Interviewer: A tryptophan on a helix near the end of the chain marks this site. The target is a DUF7674 domain-containing protein from Rhizobium, possibly one domain of it, with this sequence: MSKDKTNQSSFEFDRSNMFEPLLEADPSFCGMWESFKRTYESDDDELPNYIALAELARHLVQNLETGNTNRFSAVFDVVERWHLTGDPYVKETATIGLLEDLQNTRLHRNTRPEDFLSWLQPETRIWWVKVQEFWTTGKLIR

The binder is a nanobody, numbered sequentially along its chain, and starts as: DVQLVESGGGLVQPGGSLRLSCAASESIAGILKLAWYRQGPGEQRELVAVILASEKTYYADSVKGRFTISRDNAKNMVYLLMSNLRPEDTAVYYCNRFPDGPWGQGTQVTVSS

Backbone model:
Amino acid sequence: MSKDKTNQSSFEFDRSNMFEPLLEADPSFCGMWESFKRTYESDDDELPNYIALAELARHLVQNLETGNTNRFSAVFDVVERWHLTGDPYVKETATIGLLEDLQNTRLHRNTRPEDFLSWLQPETRIWWVKVQEFWTTGKLIR
Amino acid sequence: DVQLVESGGGLVQPGGSLRLSCAASESIAGILKLAWYRQGPGEQRELVAVILASEKTYYADSVKGRFTISRDNAKNMVYLLMSNLRPEDTAVYYCNRFPDGPWGQGTQVTVSS
């Protein structure tokens, strides 16, 4: 009974577990994650992960601006896995939530979105470029 | 950079309704995430609602079921329909690109008998 999922084509990540590997990659986000859960916890509703990803984007940009990038390789490995093995919700939020927020120039003071490029793995880079095209053309990402 | 100007606030009795409006200086059709925030007396600014370009929405628990965010891309408008208002909804309300942007003046909503 416990192995029903192992015999199906299934996603590694869904909205309920996508942050588990992120918190391992960057434990300094744990406090913000716990605060997010307290603010938006509901027995009847799923967590609005777009809000949590906005906080993650602020956290990553702040770390970029202060040179605290020692966890970035591990963080962007998780983001790559979200794009590769996440369900449709995880893939959407990884791109439209996190990558789009990282490209929001209003979150940057002394850095630019392009300063993240050296940590992006291949699938994440594909979607990063598609988000850039959205900022310049206004066409939705598909 | 798009500028967003809020309006429609006012004084209202508990249980009342208001619709806030947010006029954009340029097209919002290409803005993936738009939001309403509020800041009550002596409080930090908090997120109230988010609307995606797909028109999917998210709400803070404190307003869920009472507030409705919407967007009209043809008119470059974002709206917040507030119903069953409570004194704790008293705040200056702000519209912005989610998750951040420069903050305008906002529009004051006061719920008092």

What kind of evidence do we have?

Designer: Every structure and binding outcome here is computed, and none is measured. That tryptophan, the target's Trp135, lies against the nanobody's Arg97. Each round is compared with the best design so far.

Interviewer: True or false: F98R would cost the binder some of its binding.

Designer: True, the predicted loss is large. Phe98 in CDR3 rests on the target's Ile51 and Ala54, and with arginine there is no reliable placement for the binder. That nonpolar patch probably tolerates a charge poorly.

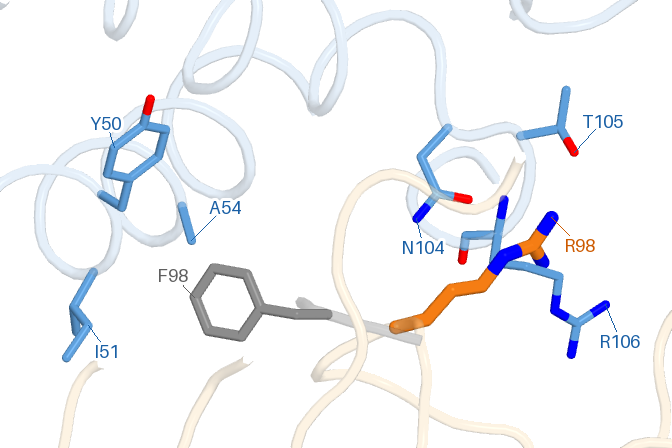
F98R overlaid on the earlier pose near target Tyr50, Ile51 and Ala54, with the old side chain gray, the new orange and target residues blue. The close-ups each come from a single predicted structure, whose polar contacts are dashed; the text follows the consensus of the predictions, so the two can differ.

Interviewer: Does F98V with D100S damage the interface?

Designer: Yes, predicted binding suffers badly, and the pose is again uncertain. Valine offers less nonpolar surface than Phe98, and serine cannot reproduce the salt bridge from CDR3's Asp100 to the target's Arg58. Either could be responsible.

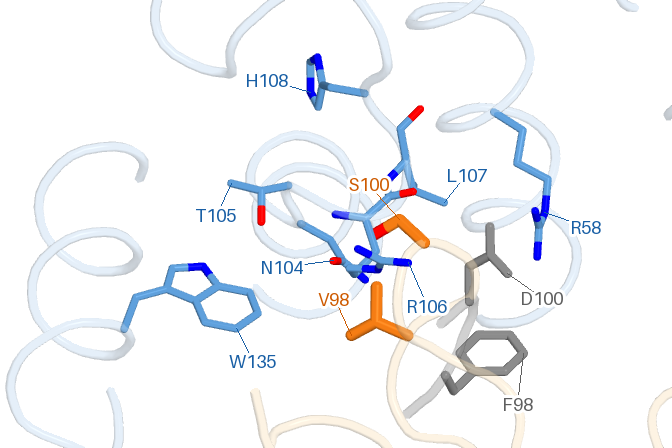
F98V and D100S overlaid on the earlier pose near target Arg58, Arg106 and Leu107.

Interviewer: Suppose I order G30R. Does it bind better or worse?

Designer: Better, by prediction, so it carries forward. Gly30 in CDR1 only grazes the target's Phe134 and Gly138. Arginine reaches along the target's Thr136 and Thr137 and hydrogen-bonds to the Thr136 backbone, plausibly using an exposed carbonyl at the helix end. The pose also shifts, so the benefit may not be purely local.

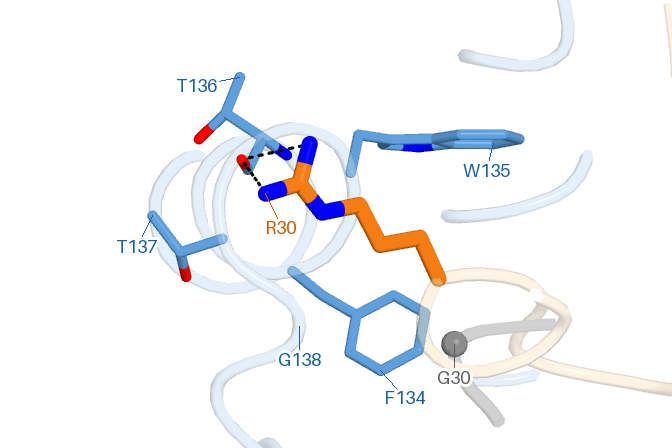
G30R beside target Trp135, Thr136 and Thr137.

Interviewer: Rate L32F with P99H as positive, negative or null for affinity.

Designer: Strongly negative, as modelled. Leu32 in CDR1 meets the target's Ile96, Glu100 and Phe134, and phenylalanine adds Val131 and Ile141. In CDR3, histidine trades proline's contact with target Asp101 for Ile51 and a backbone hydrogen bond to Arg58, while the binder's Phe98 leaves Ala54. Extra bulk may disturb the fit.

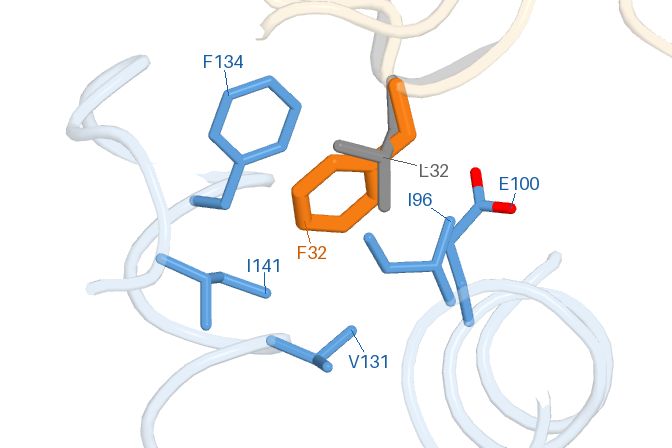
L32F among target Ile96, Glu100, Val131, Phe134 and Ile141.

Interviewer: Quick check on A29Y with R30L: gain, loss or wash?

Designer: A predicted wash, so Arg30 stays. In CDR1, tyrosine leans on the target's Gly138, which alanine only brushes. Leucine keeps contact with target Thr137 but cannot make arginine's hydrogen bond. Gains and losses may cancel.

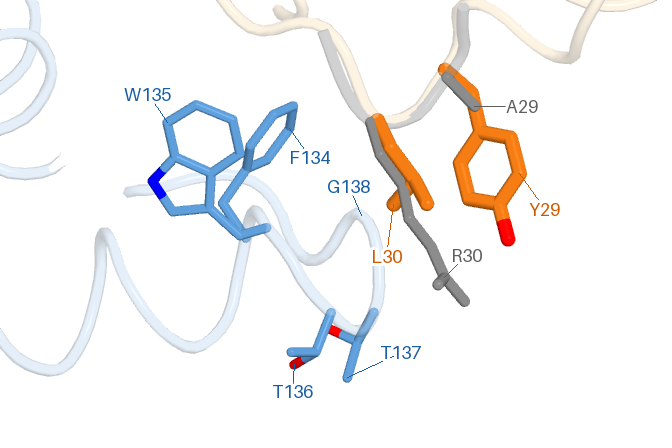
A29Y and R30L beside target Thr136, Thr137 and Gly138.

Interviewer: True or false: L32N with V50K would weaken binding.

Designer: True, severely in the prediction, with no dependable pose. Leu32 loses its nonpolar match to the target's Ile96 and Phe134, and CDR2's Val50, which touches the target's Leu47, becomes charged. Both replacements put polar groups at greasy contacts, the likely problem.

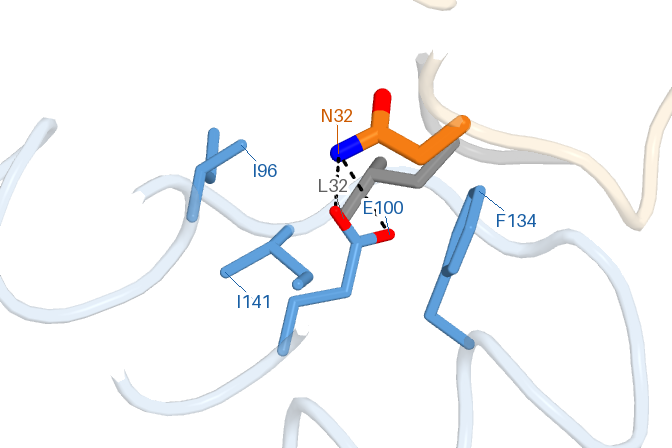
L32N near target Ile96, Glu100 and Phe134.

Interviewer: Can you tell me whether S54N harms the interface?

Designer: No harm is predicted, and no gain, so it is left behind. Ser54 in CDR2 skims the target's Leu140, and asparagine makes fuller contact. A polar amide probably earns little against leucine.

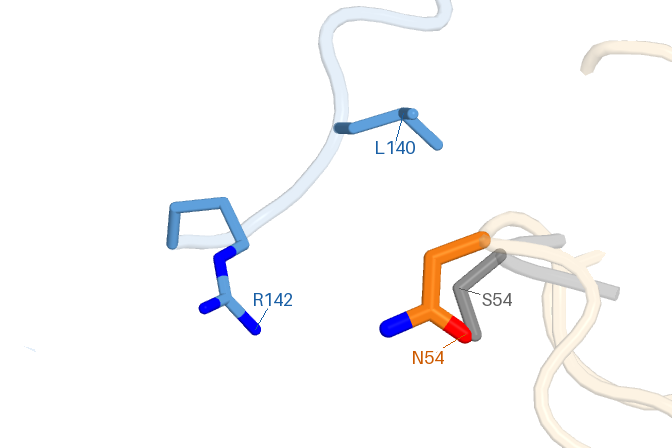
S54N near target Leu140 and Arg142.

Interviewer: Should I expect better or worse binding from L52I with K56R?

Designer: Much better, in the prediction, and both CDR2 replacements are kept. Leu52 touches the target's Ile96, whereas isoleucine sits against Tyr50. Arginine preserves lysine's salt bridge to target Glu92 and adds contact with Tyr89, despite nearing the positive Arg15. Its flat charged group may suit an acid beside an aromatic ring, but the credit belongs to the pair.

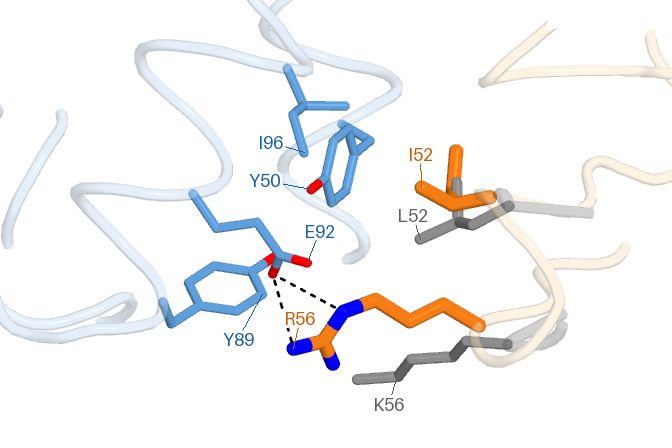
L52I and K56R near target Tyr50, Tyr89, Glu92 and Ile96, with the old binder overlaid on the new pose.

Interviewer: How do you rate R30F with Y58R for affinity?

Designer: Very negative, by prediction. Phenylalanine covers the target's Thr136 through Gly138 but forfeits Arg30's hydrogen bond. CDR2's Tyr58 lies on the target's Pro48 and Tyr50, and arginine abandons them for salt bridges to Glu46 and Glu92. Those exposed charge pairs may not repay the lost contacts.

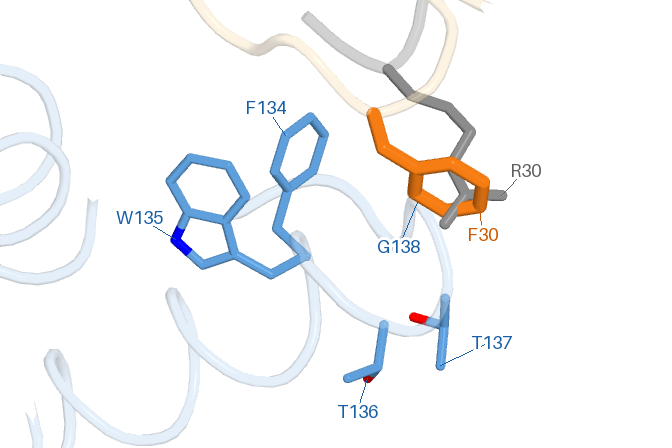
R30F beside target Thr136, Thr137 and Gly138.

Interviewer: L32F with G101I: gain, loss or wash?

Designer: A large predicted loss. Phenylalanine keeps leucine's contacts and adds the target's Ile141. CDR3's Gly101 grazes the target's Arg106, while isoleucine finds no lasting partner. Both designs carrying Phe32 fare badly, which casts suspicion on it, though it never appears alone.

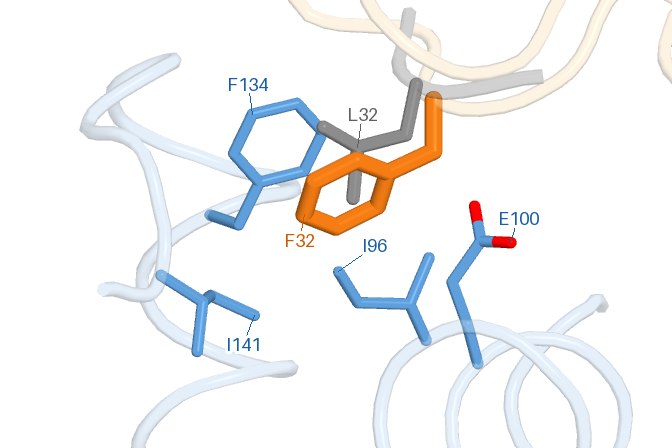
L32F among target Ile96, Glu100, Phe134 and Ile141.

Interviewer: True or false: G101S alone would cost some binding.

Designer: False, predicted binding holds level, and glycine stays. Serine is just as marginal against the target's Arg106, and a new salt bridge from the binder's Asp100 to that arginine brings no net benefit. A small side chain seems acceptable here.

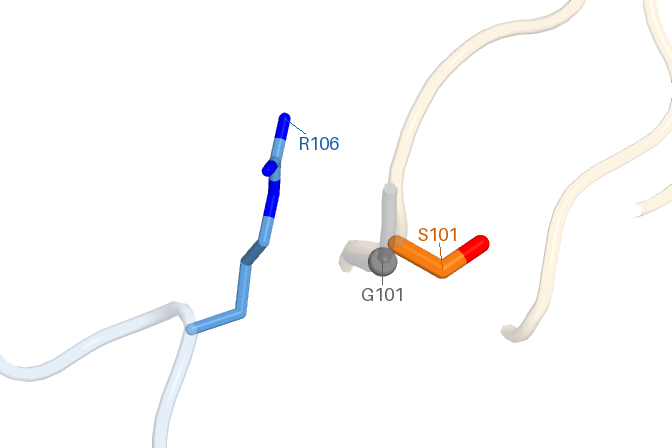
G101S near target Arg106.

Interviewer: Does I52T damage the interface?

Designer: Yes, predicted binding falls sharply. Threonine still touches the target's Tyr50, but the binder's Leu32 loses target Ile96 and its Arg56 loses target Tyr89. Threonine is branched like isoleucine, yet smaller and polar, so nonpolar bulk here probably helps seat the neighbouring contacts.

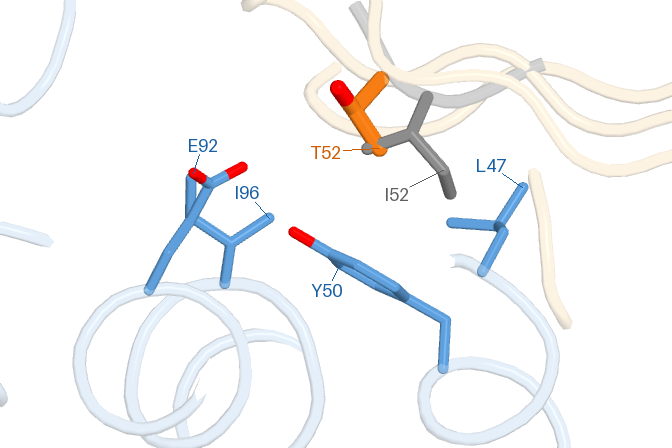
I52T near target Leu47, Tyr50, Glu92 and Ile96.

Interviewer: If I order Y59V with P102E, is binding better or worse?

Designer: Better, as computed, and both join the best design so far. CDR2's Tyr59 has no stable contact, and valine just brushes the target's Tyr40. In CDR3, glutamate turns proline's glancing touch on target Arg106 into a salt bridge. The binder's Arg30 also hydrogen-bonds to the Trp135 backbone. The charge pair is the likelier cause, though it is not isolated.

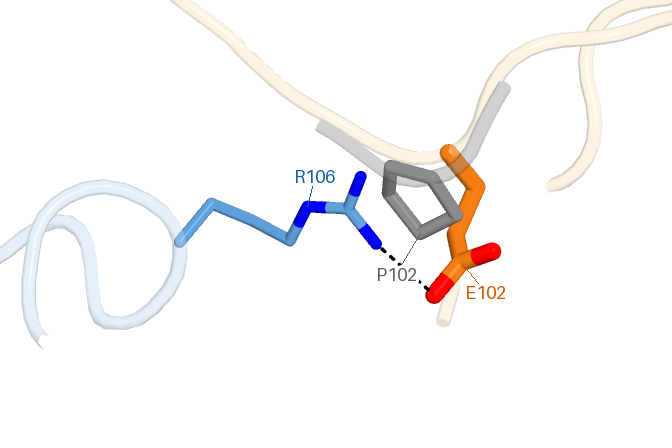
P102E beside target Arg106.

Interviewer: Positive, negative or null for V59I with G101L?

Designer: Heavily negative for predicted affinity. Isoleucine loses the faint touch on the target's Tyr40. Leucine reaches target Leu107 but gives up Gly101's backbone hydrogen bond to Arg106, and the binder's Arg30 and Arg56 both shed contacts. As with G101I, a bulky residue may distort CDR3, although neither appears alone.

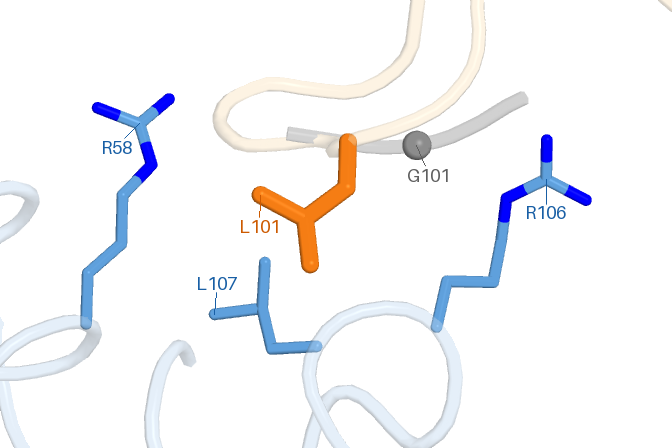
G101L near target Arg58, Arg106 and Leu107, with the old binder overlaid on the new pose.

Interviewer: And D100E: gain, loss or wash?

Designer: A wash in the model, so aspartate stays. Glutamate keeps the contacts with the target's Asn104 and Arg106, touches Leu107 and forms a salt bridge to Arg58. Meanwhile the binder's Arg97 loses its bridge to the target's Glu100, perhaps offsetting the gain.

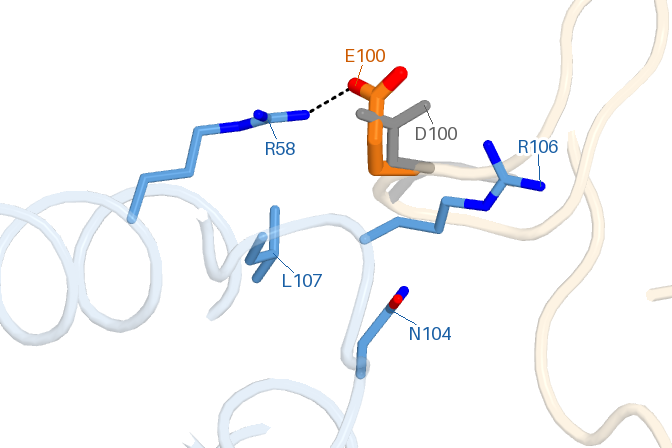
D100E among target Arg58, Asn104, Arg106 and Leu107.

Interviewer: True or false: R97W would cost the binder some binding.

Designer: True, a clear loss is predicted. CDR3's Arg97 both lies against the target's Trp135 and pairs with its Glu100. Tryptophan keeps only the ring contact, and the binder's Arg30 loses its hydrogen bond to Trp135. A cation seems better suited to this mix of ring and acid.

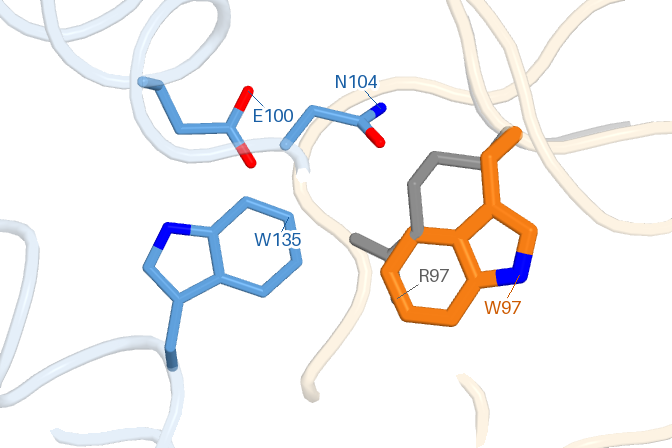
R97W near target Glu100, Asn104 and Trp135.

Interviewer: Would P99Y with D100R hurt the interface?

Designer: Yes, predicted binding drops steeply, and no trustworthy pose emerges. Pro99 nestles against the target's Ala54, Asp101 and Leu107, where tyrosine may not fit. Replacing the binder's Asp100 with arginine brings positive charge toward the target's Arg58 and Arg106. Either could unseat CDR3.

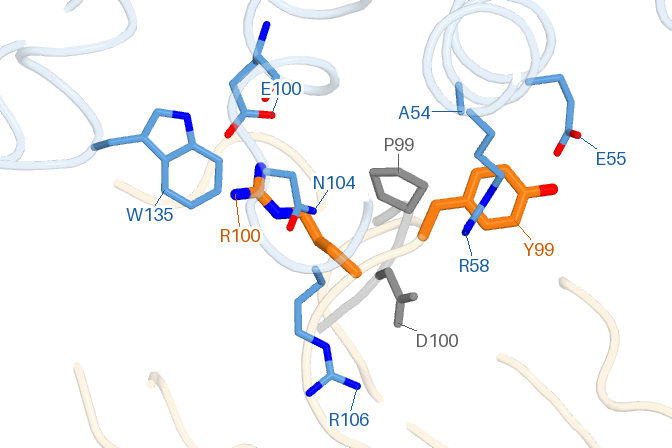
P99Y and D100R overlaid on the earlier pose near target Ala54, Arg58 and Arg106.

Interviewer: Which design comes out best overall?

Designer: The one carrying G30R, L52I, K56R, Y59V and P102E. It has a confidently modelled interface and is predicted to bind far better than the start. Its sequence is: DVQLVESGGGLVQPGGSLRLSCAASESIARILKLAWYRQGPGEQRELVAVIIASERTYVADSVKGRFTISRDNAKNMVYLLMSNLRPEDTAVYYCNRFPDGEWGQGTQVTVSS

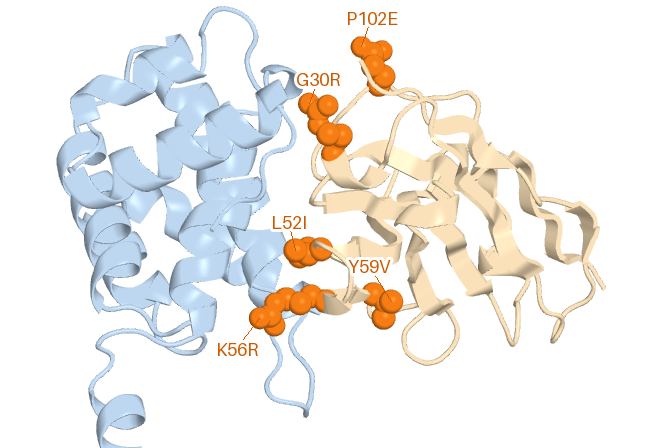
The final complex, with the target pale blue, the binder pale orange and side chains that differ from the start as orange spheres.

Interviewer: So what does this target want from a binder?

Designer: The predictions favor a closely fitted nonpolar centre: the binder's Phe98 and Pro99 on the target's Ile51 and Ala54, Ile52 and Tyr58 on its Tyr50, and Leu32 on its Ile96 and Phe134.

Around that, they favor matched charges. The binder's Arg97 pairs with target Glu100, Arg56 with Glu92, and Glu102 with Arg106, while Arg30 reaches the backbone at Trp135. The binder's Lys33, never varied, bridges to target Glu100 and Asp101. Either acid serves at binder position 100, and glycine or serine at 101.

They disfavor a charge at binder position 98, a small polar residue at 52 and losing the cation at 97. Less certainly, since these come in pairs, they disfavor extra bulk at 32, 99 or 101, polar groups at 32 or 50, and arginine at 58 or 100. Added contacts alone often bring no predicted gain.